# Antibody Fv designs against nitrogen regulatory protein P-II

The target was the nitrogen regulatory protein P-II from Thiomicrorhabdus, a member of a family of signalling proteins that regulate nitrogen metabolism. The site was a largely helical surface, rich in charged side chains and bordered by strand and loop residues.

Target sequence: MPVVTHDEKVIQIITSSSLESRLIDTFEKIGITGYTAFNVRGNGDSGIQDSHIDADTNILLMIVTNPESYVRLMEALNKYKRRGQHLMVFSMNTEVLS

Starting Fv: VH: DVQLKQSGSSLVQPSQSLSVTCTVSGFSLSSNQVHWVRQSPGKGLEWLGVIYKSGSTDYNAAFISRLSITKDNSKSQVFFKMNSLQARDTAIYYCARQTISPSYSSWDVYWGQGTSVTVSS VL: DIQVTQTPSSLSASLGGKVTITCKTSQDVKGLIAWYQHKPGKGPRLLIHYASKLQPGIPSRFSGSGSGRDYSFSISNLEPEDIATYYCLQYFTGDTFGGGTKLEIK

Modelled complex:
Amino acid sequence: MPVVTHDEKVIQIITSSSLESRLIDTFEKIGITGYTAFNVRGNGDSGIQDSHIDADTNILLMIVTNPESYVRLMEALNKYKRRGQHLMVFSMNTEVLS
Amino acid sequence: DVQLKQSGSSLVQPSQSLSVTCTVSGFSLSSNQVHWVRQSPGKGLEWLGVIYKSGSTDYNAAFISRLSITKDNSKSQVFFKMNSLQARDTAIYYCARQTISPSYSSWDVYWGQGTSVTVSS
Amino acid sequence: DIQVTQTPSSLSASLGGKVTITCKTSQDVKGLIAWYQHKPGKGPRLLIHYASKLQPGIPSRFSGSGSGRDYSFSISNLEPEDIATYYCLQYFTGDTFGGGTKLEIK
């Protein structure tokens, strides 16, 4: 049988674990139902904190979503950045196996 | 399979409160959000608010001072309350489930039957 | 909040004809416009989302287009069952319906 794919966006968000619950609430409001969270270590010149203590760790949130929800999510994340929250956000086009 | 059943039509006197119960089946309120919309002769369709799976809410700014949406997940019920009704609030009130499939562009949209509310003068 | 201006407020057209309804928003909504059909005694029916994407089961004689702040919706080859009130909805931030367009078939 032929491989069937469809186009999606992968969004990755690196930030402080203290923002995780607010970001998850934002995902729900947009209609994003799936994400993957990773505990990560990193340093950035923009204020992502290196954490050696679990109470203030860095996380990576990975979301694969359709272009429609991508538009809503990117605007919401941009609002976080405008309000002084420290987020590294990047995205790429991808193909998802159907 | 998916069903939203609303409490029946009501006659409300000015300045009193409206309460509508939306009982859902075929899905869980702990995993789905429910929206409220009304249709009135003066303004057509108006989005009123939403209750999220977490229990948090967002309301239309025009109604936020007099609108309360709560739920009971174990009873599969969403409770809509609006205070200080006036004649302009005469409308048909709907609850609705709305989802976007993460794999496709299709939307699941299921509506309650509607609750006709008349505010007598 | 985002204002939505829907025009016209009513339309009268012949069977087999074509009608076009427009929605203008107070700010760029990035294509996040849906179009609903509403008939008395029933809940609204979603026809189009993301400006131009037809819902499954909706005939291709319904169409949508637009970008930025200007969006349009058309029904071609009008049929008697198309008698309804049509609404646009912006869902970029908050949810705001347009004022509606009553369609009559003469």

All structures and binding outcomes here were predicted, and none was measured. Binder residues carry H: (heavy chain) or L: (light chain), and target residues have no prefix. Numbering is sequential along each chain. Each design was built from the baseline, the best design up to that point.

## CDR-H2 and the CDR3 loops

Design 1 was H:K53L + H:D58Y, both in CDR-H2. H:K53 had packed on E28 and hydrogen-bonded to it through its backbone, while H:D58 had formed a salt bridge with K29. Predicted affinity was about maintained, and the baseline stayed. Leucine kept the E28 contacts, but tyrosine found no steady partner. The pose shifted, and H:Q33 and L:Y91 lost their hold on E28 and R72, respectively. Neither original charge appeared essential.

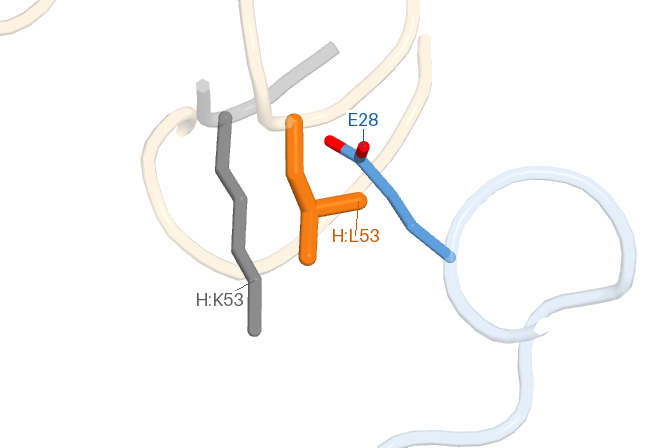
H:K53L beside E28, with the old side chain in gray, the new one in orange and the target in blue. The close-ups each come from a single predicted structure, whose polar contacts are dashed; some don't hold up in repeat predictions, and the text doesn't count them.

Design 2 combined H:S56K + H:I100L + L:D95Y. H:S56 (CDR-H2) and L:D95 (CDR-L3) had no steady contacts, and H:I100 (CDR-H3) only grazed I30, G31, N66 and S69. Predicted binding improved, and this became the baseline. H:K56 formed a salt bridge with D25 and L:Y95 hydrogen-bonded to R72, while H:L100 had no steady contact in this model. The new polar pairings plausibly outweighed lost contacts at H:Q33 and L:Y91, though neither was tested alone.

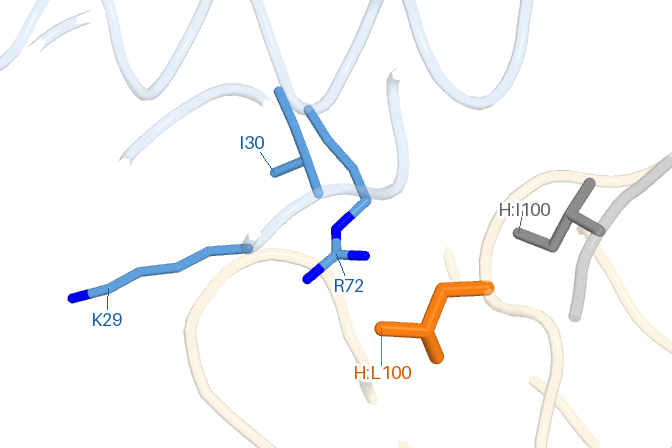
H:I100L near K29, I30 and R72, with the old binder laid onto the new pose.

Design 3 made the single change L:F92L in CDR-L3, where phenylalanine had rested against V71 and E75. The variant was the stronger predicted binder and was carried forward. Leucine touched only E75, and L:Y91 stopped packing on E68. These losses did not explain the gain, although a smaller side chain may have fitted the helix more easily.

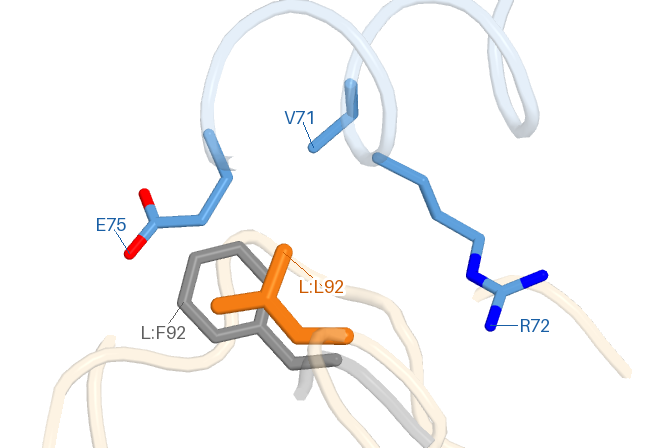
L:F92L beside V71, R72 and E75.

Design 4 paired H:K53P + H:S103I. H:K53 had packing and a backbone hydrogen bond at E28, and H:S103, in CDR-H3, only brushed the target's H6. The pair seemed to favor complex formation in the prediction and joined the baseline. Proline, which has no backbone NH, kept only the packing on E28. Isoleucine packed on H6, and H:W107 stopped packing on E68. A stiffer CDR-H2 or the added nonpolar contact could have helped.

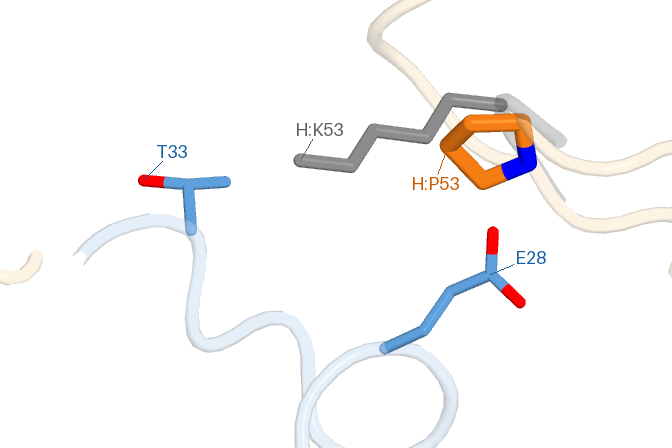
H:K53P beside E28 and T33.

## CDR-H3 and neighboring loops

Design 5 was H:L100Q + H:I103S. In the current baseline model, H:L100 packed on N66 and E68, and H:I103 on H6. Computed affinity was roughly maintained, so neither change was kept. Glutamine hydrogen-bonded to S69, while serine let go of H6. H:Q33 gained a hydrogen bond to the K29 backbone, and H:W107 lost its bond to E68. Either polar contacts compensated for the lost packing, or that packing mattered little.

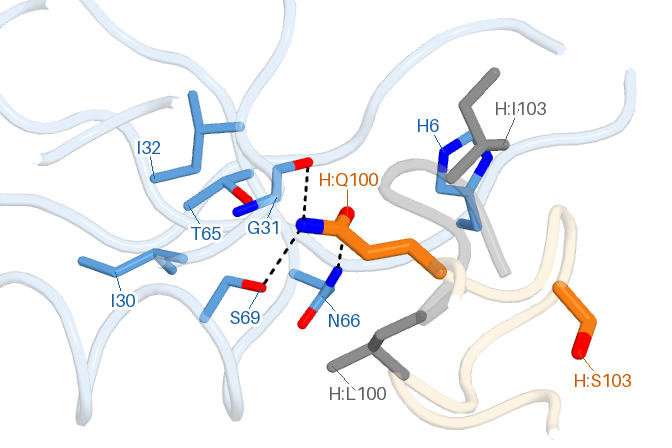
H:L100Q + H:I103S, with target residues including H6, N66 and S69.

Design 6 introduced H:S54K + H:L100T + L:T93W. H:S54 had bonded to E28 through both backbone and side chain, H:L100 had lain against N66 and E68, and L:T93 had skimmed E75 and K79. Predicted affinity worsened, and the baseline stood. Lysine replaced the side-chain hydrogen bond with packing, and threonine scarcely reached G31. Tryptophan spread over E75, A76 and K79, and L:K30 gained contact with E75. The added surface apparently did not repay the heavy-chain losses.

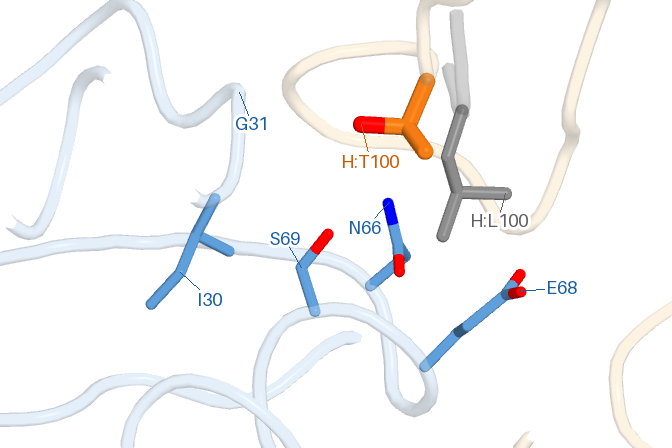
H:L100T among I30, G31, N66, E68 and S69.

Design 7 tested H:P53L, replacing the proline that sat against E28. Modelled binding deteriorated, and proline stayed. Leucine made only glancing contact with E28 and T33, and H:L100 moved from N66 and E68 to G31. Since leucine had been tolerated in place of lysine in design 1, the result suggested a particular benefit from proline, perhaps in shaping the loop.

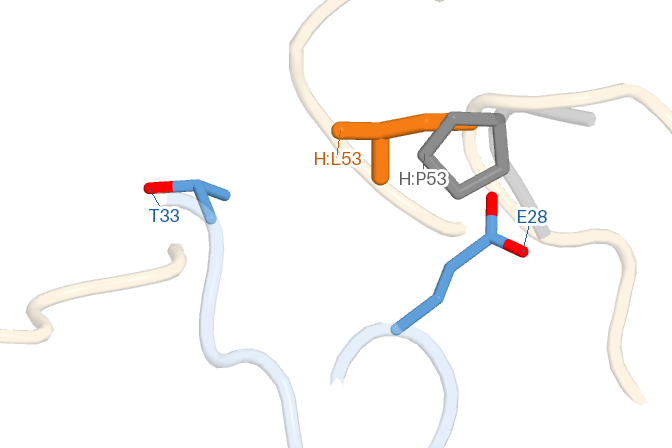
H:P53L beside E28 and T33.

## Around N66, E68 and R72

Design 8 was L:Y50L + L:Y95Q. L:Y50, in CDR-L2, had packed on E68, and L:Y95 had hydrogen-bonded to R72. This was a far weaker predicted binder and was dropped. Leucine still met E68, but glutamine made no steady contact, and H:L100 came away from N66. Losing the R72 bond was a plausible cause, though removing the ring at L:50 could also have counted.

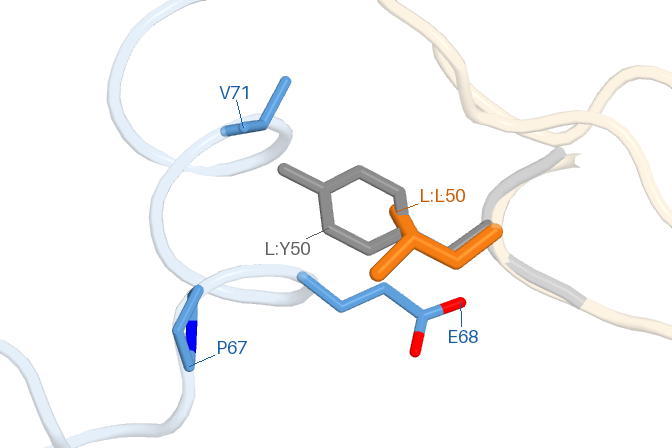
L:Y50L beside P67, E68 and V71.

Design 9 restored the starting residue with H:L100I, removing the leucine that lay against N66 and E68. Complex formation seemed essentially unaffected in the prediction, and leucine stayed. Isoleucine touched G31, E68, S69 and R72 only lightly, but the H:P102 backbone gained hydrogen bonds to T65 and N66, possibly compensating. This hinted that design 2 had owed its gain mainly to its other changes.

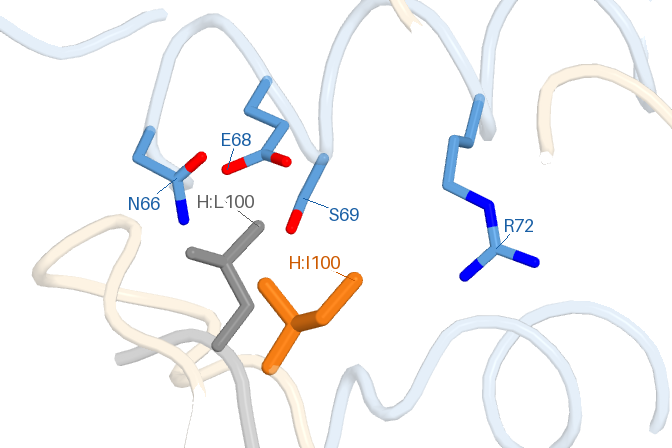
H:L100I near N66, E68, S69 and R72.

Design 10, L:Y50F, removed the hydroxyl from the ring that packed on E68. Expected affinity held about level, and the baseline was retained. Phenylalanine lay across P67, E68 and V71, and L:Y91 regained packing on R72. The hydroxyl therefore looked dispensable, and the broader contact brought no clear benefit.

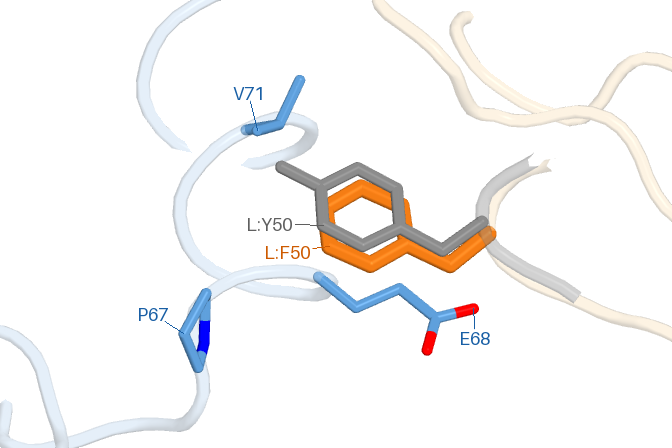
L:Y50F beside P67, E68 and V71.

## The K29 edge

Design 11, H:D58E, lengthened the acid that formed a salt bridge with K29. Predicted affinity was about maintained, and the change was not adopted. Glutamate only brushed K29, while H:W107 gained packing on E68. Keeping the charge was not enough to keep the bridge, yet little seemed to depend on it.

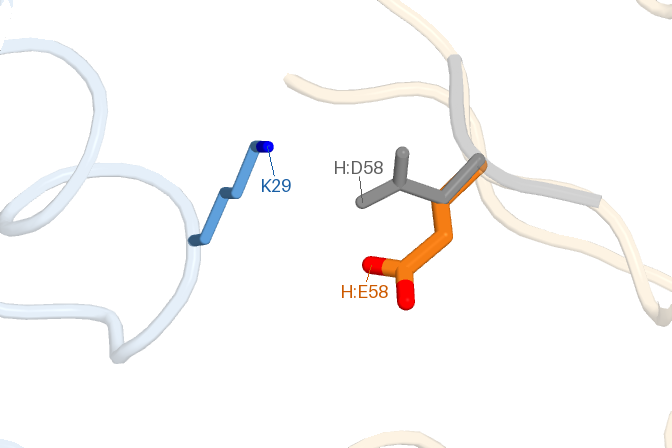
H:D58E beside K29.

Design 12, H:D58S, put a small neutral residue in place of the same K29 partner. Modelled binding persisted almost unchanged, and aspartate stayed. Serine hardly touched K29. Together with designs 1 and 11, this suggested that the bridge contributed little, as is common when water competes for exposed charges.

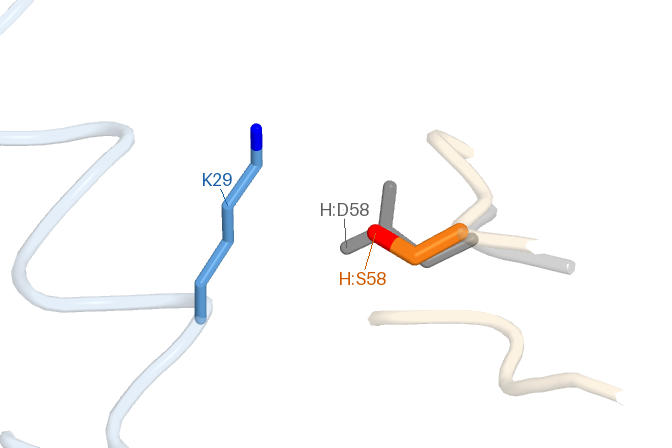
H:D58S beside K29.

## The E28 and E68 patches

Design 13 combined H:P53H + H:W107H + L:Y50D. H:P53 had packed on E28, while H:W107 had hydrogen-bonded to E68 and L:Y50 had packed on it. The variant was predicted to be a much weaker binder and was set aside. It could not be placed reliably on the target, so its contacts were unknown. Aspartate beside E68 might have been repelled, but the proline and tryptophan were lost at the same time.

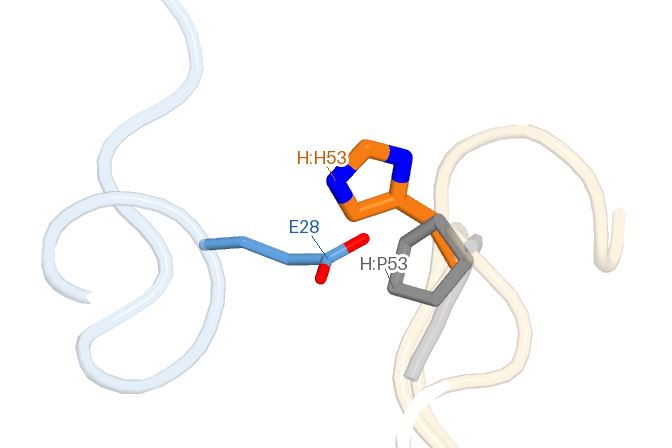
H:P53H near E28, with the variant laid onto the earlier design's pose.

Design 14 was H:Y52P + H:P53G + H:Y104E. H:Y52 had covered E28 and K29, H:P53 had touched E28, and H:Y104 had no steady partner. The changes seemed to disfavor the modelled complex and were not kept. H:P52 reached only E28, H:G53 made a backbone hydrogen bond to it, and H:E104 packed on H6. The H:D58 salt bridge disappeared, while L:K30 formed one with E75. Losing the aromatic cover and reshaping CDR-H2 were likely costs.

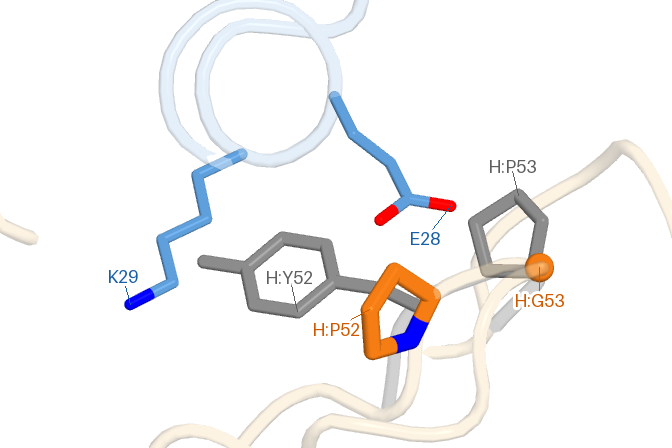
H:Y52P + H:P53G beside E28 and K29.

Design 15 paired H:S54A + H:L100F, replacing the serine bonded to E28 and the leucine against N66 and E68. Predicted affinity decreased, and the baseline stood. Alanine kept only the backbone hydrogen bond, and phenylalanine packed only on N66. As in design 6, the serine hydroxyl and the H:100 contact with E68 were lost together, so either could have been responsible.

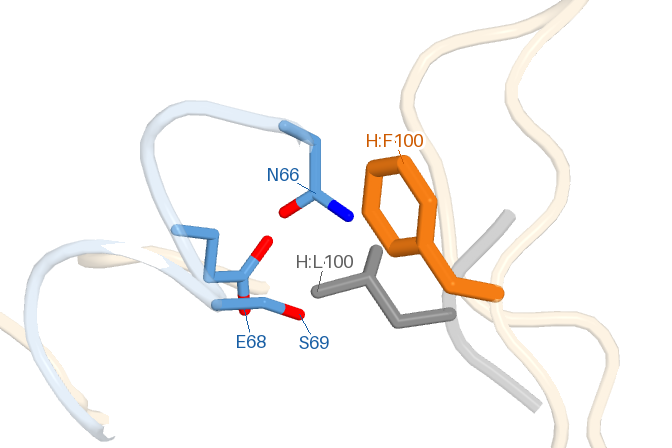
H:S54A + H:L100F was the design, and H:L100F is shown near N66, E68 and S69.

## The resulting Fv

Design 4 was the best overall, carrying H:K53P + H:S56K + H:I100L + H:S103I + L:F92L + L:D95Y. It was predicted to bind far better than the starting Fv, with moderate confidence in the modelled interface.

Final Fv: VH: DVQLKQSGSSLVQPSQSLSVTCTVSGFSLSSNQVHWVRQSPGKGLEWLGVIYPSGKTDYNAAFISRLSITKDNSKSQVFFKMNSLQARDTAIYYCARQTLSPIYSSWDVYWGQGTSVTVSS VL: DIQVTQTPSSLSASLGGKVTITCKTSQDVKGLIAWYQHKPGKGPRLLIHYASKLQPGIPSRFSGSGSGRDYSFSISNLEPEDIATYYCLQYLTGYTFGGGTKLEIK

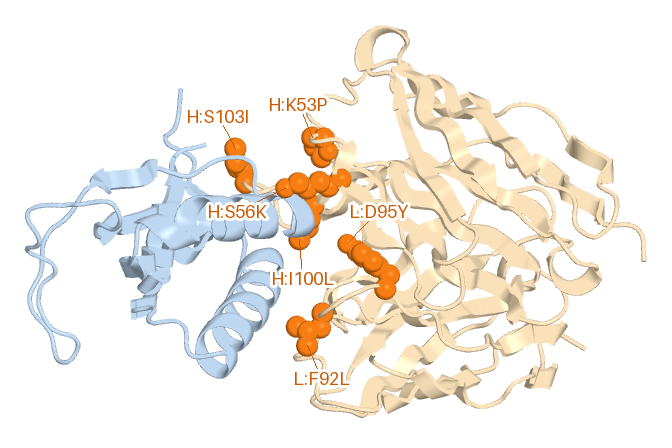
The final complex, with the target in pale blue, the binder in pale orange and the changed side chains as orange spheres.

## What the target wants

On the helix bearing D25, E28 and K29, the predictions favored a CDR-H2 with proline at H:53 and a lysine at H:56 to pair with D25. They also supported keeping the H:Y52 ring and the H:S54 hydroxyl, though both were only replaced alongside other changes.

On the other helix, the favored arrangement surrounded E68 with H:W107, L:H49, L:Y91 and either tyrosine or phenylalanine at L:50. Leucine was preferred to phenylalanine at L:92, and tyrosine at L:95 supplied a hydrogen bond to R72. Leucine and isoleucine served about equally at H:100, while H:58 and probably H:103 were more forgiving.

The predictions argued against replacing H:P53 with leucine and, less directly, against threonine or phenylalanine at H:100. The largest predicted losses came from combinations that stripped aromatic residues from around E68 and R72, one of which also placed an acid next to E68.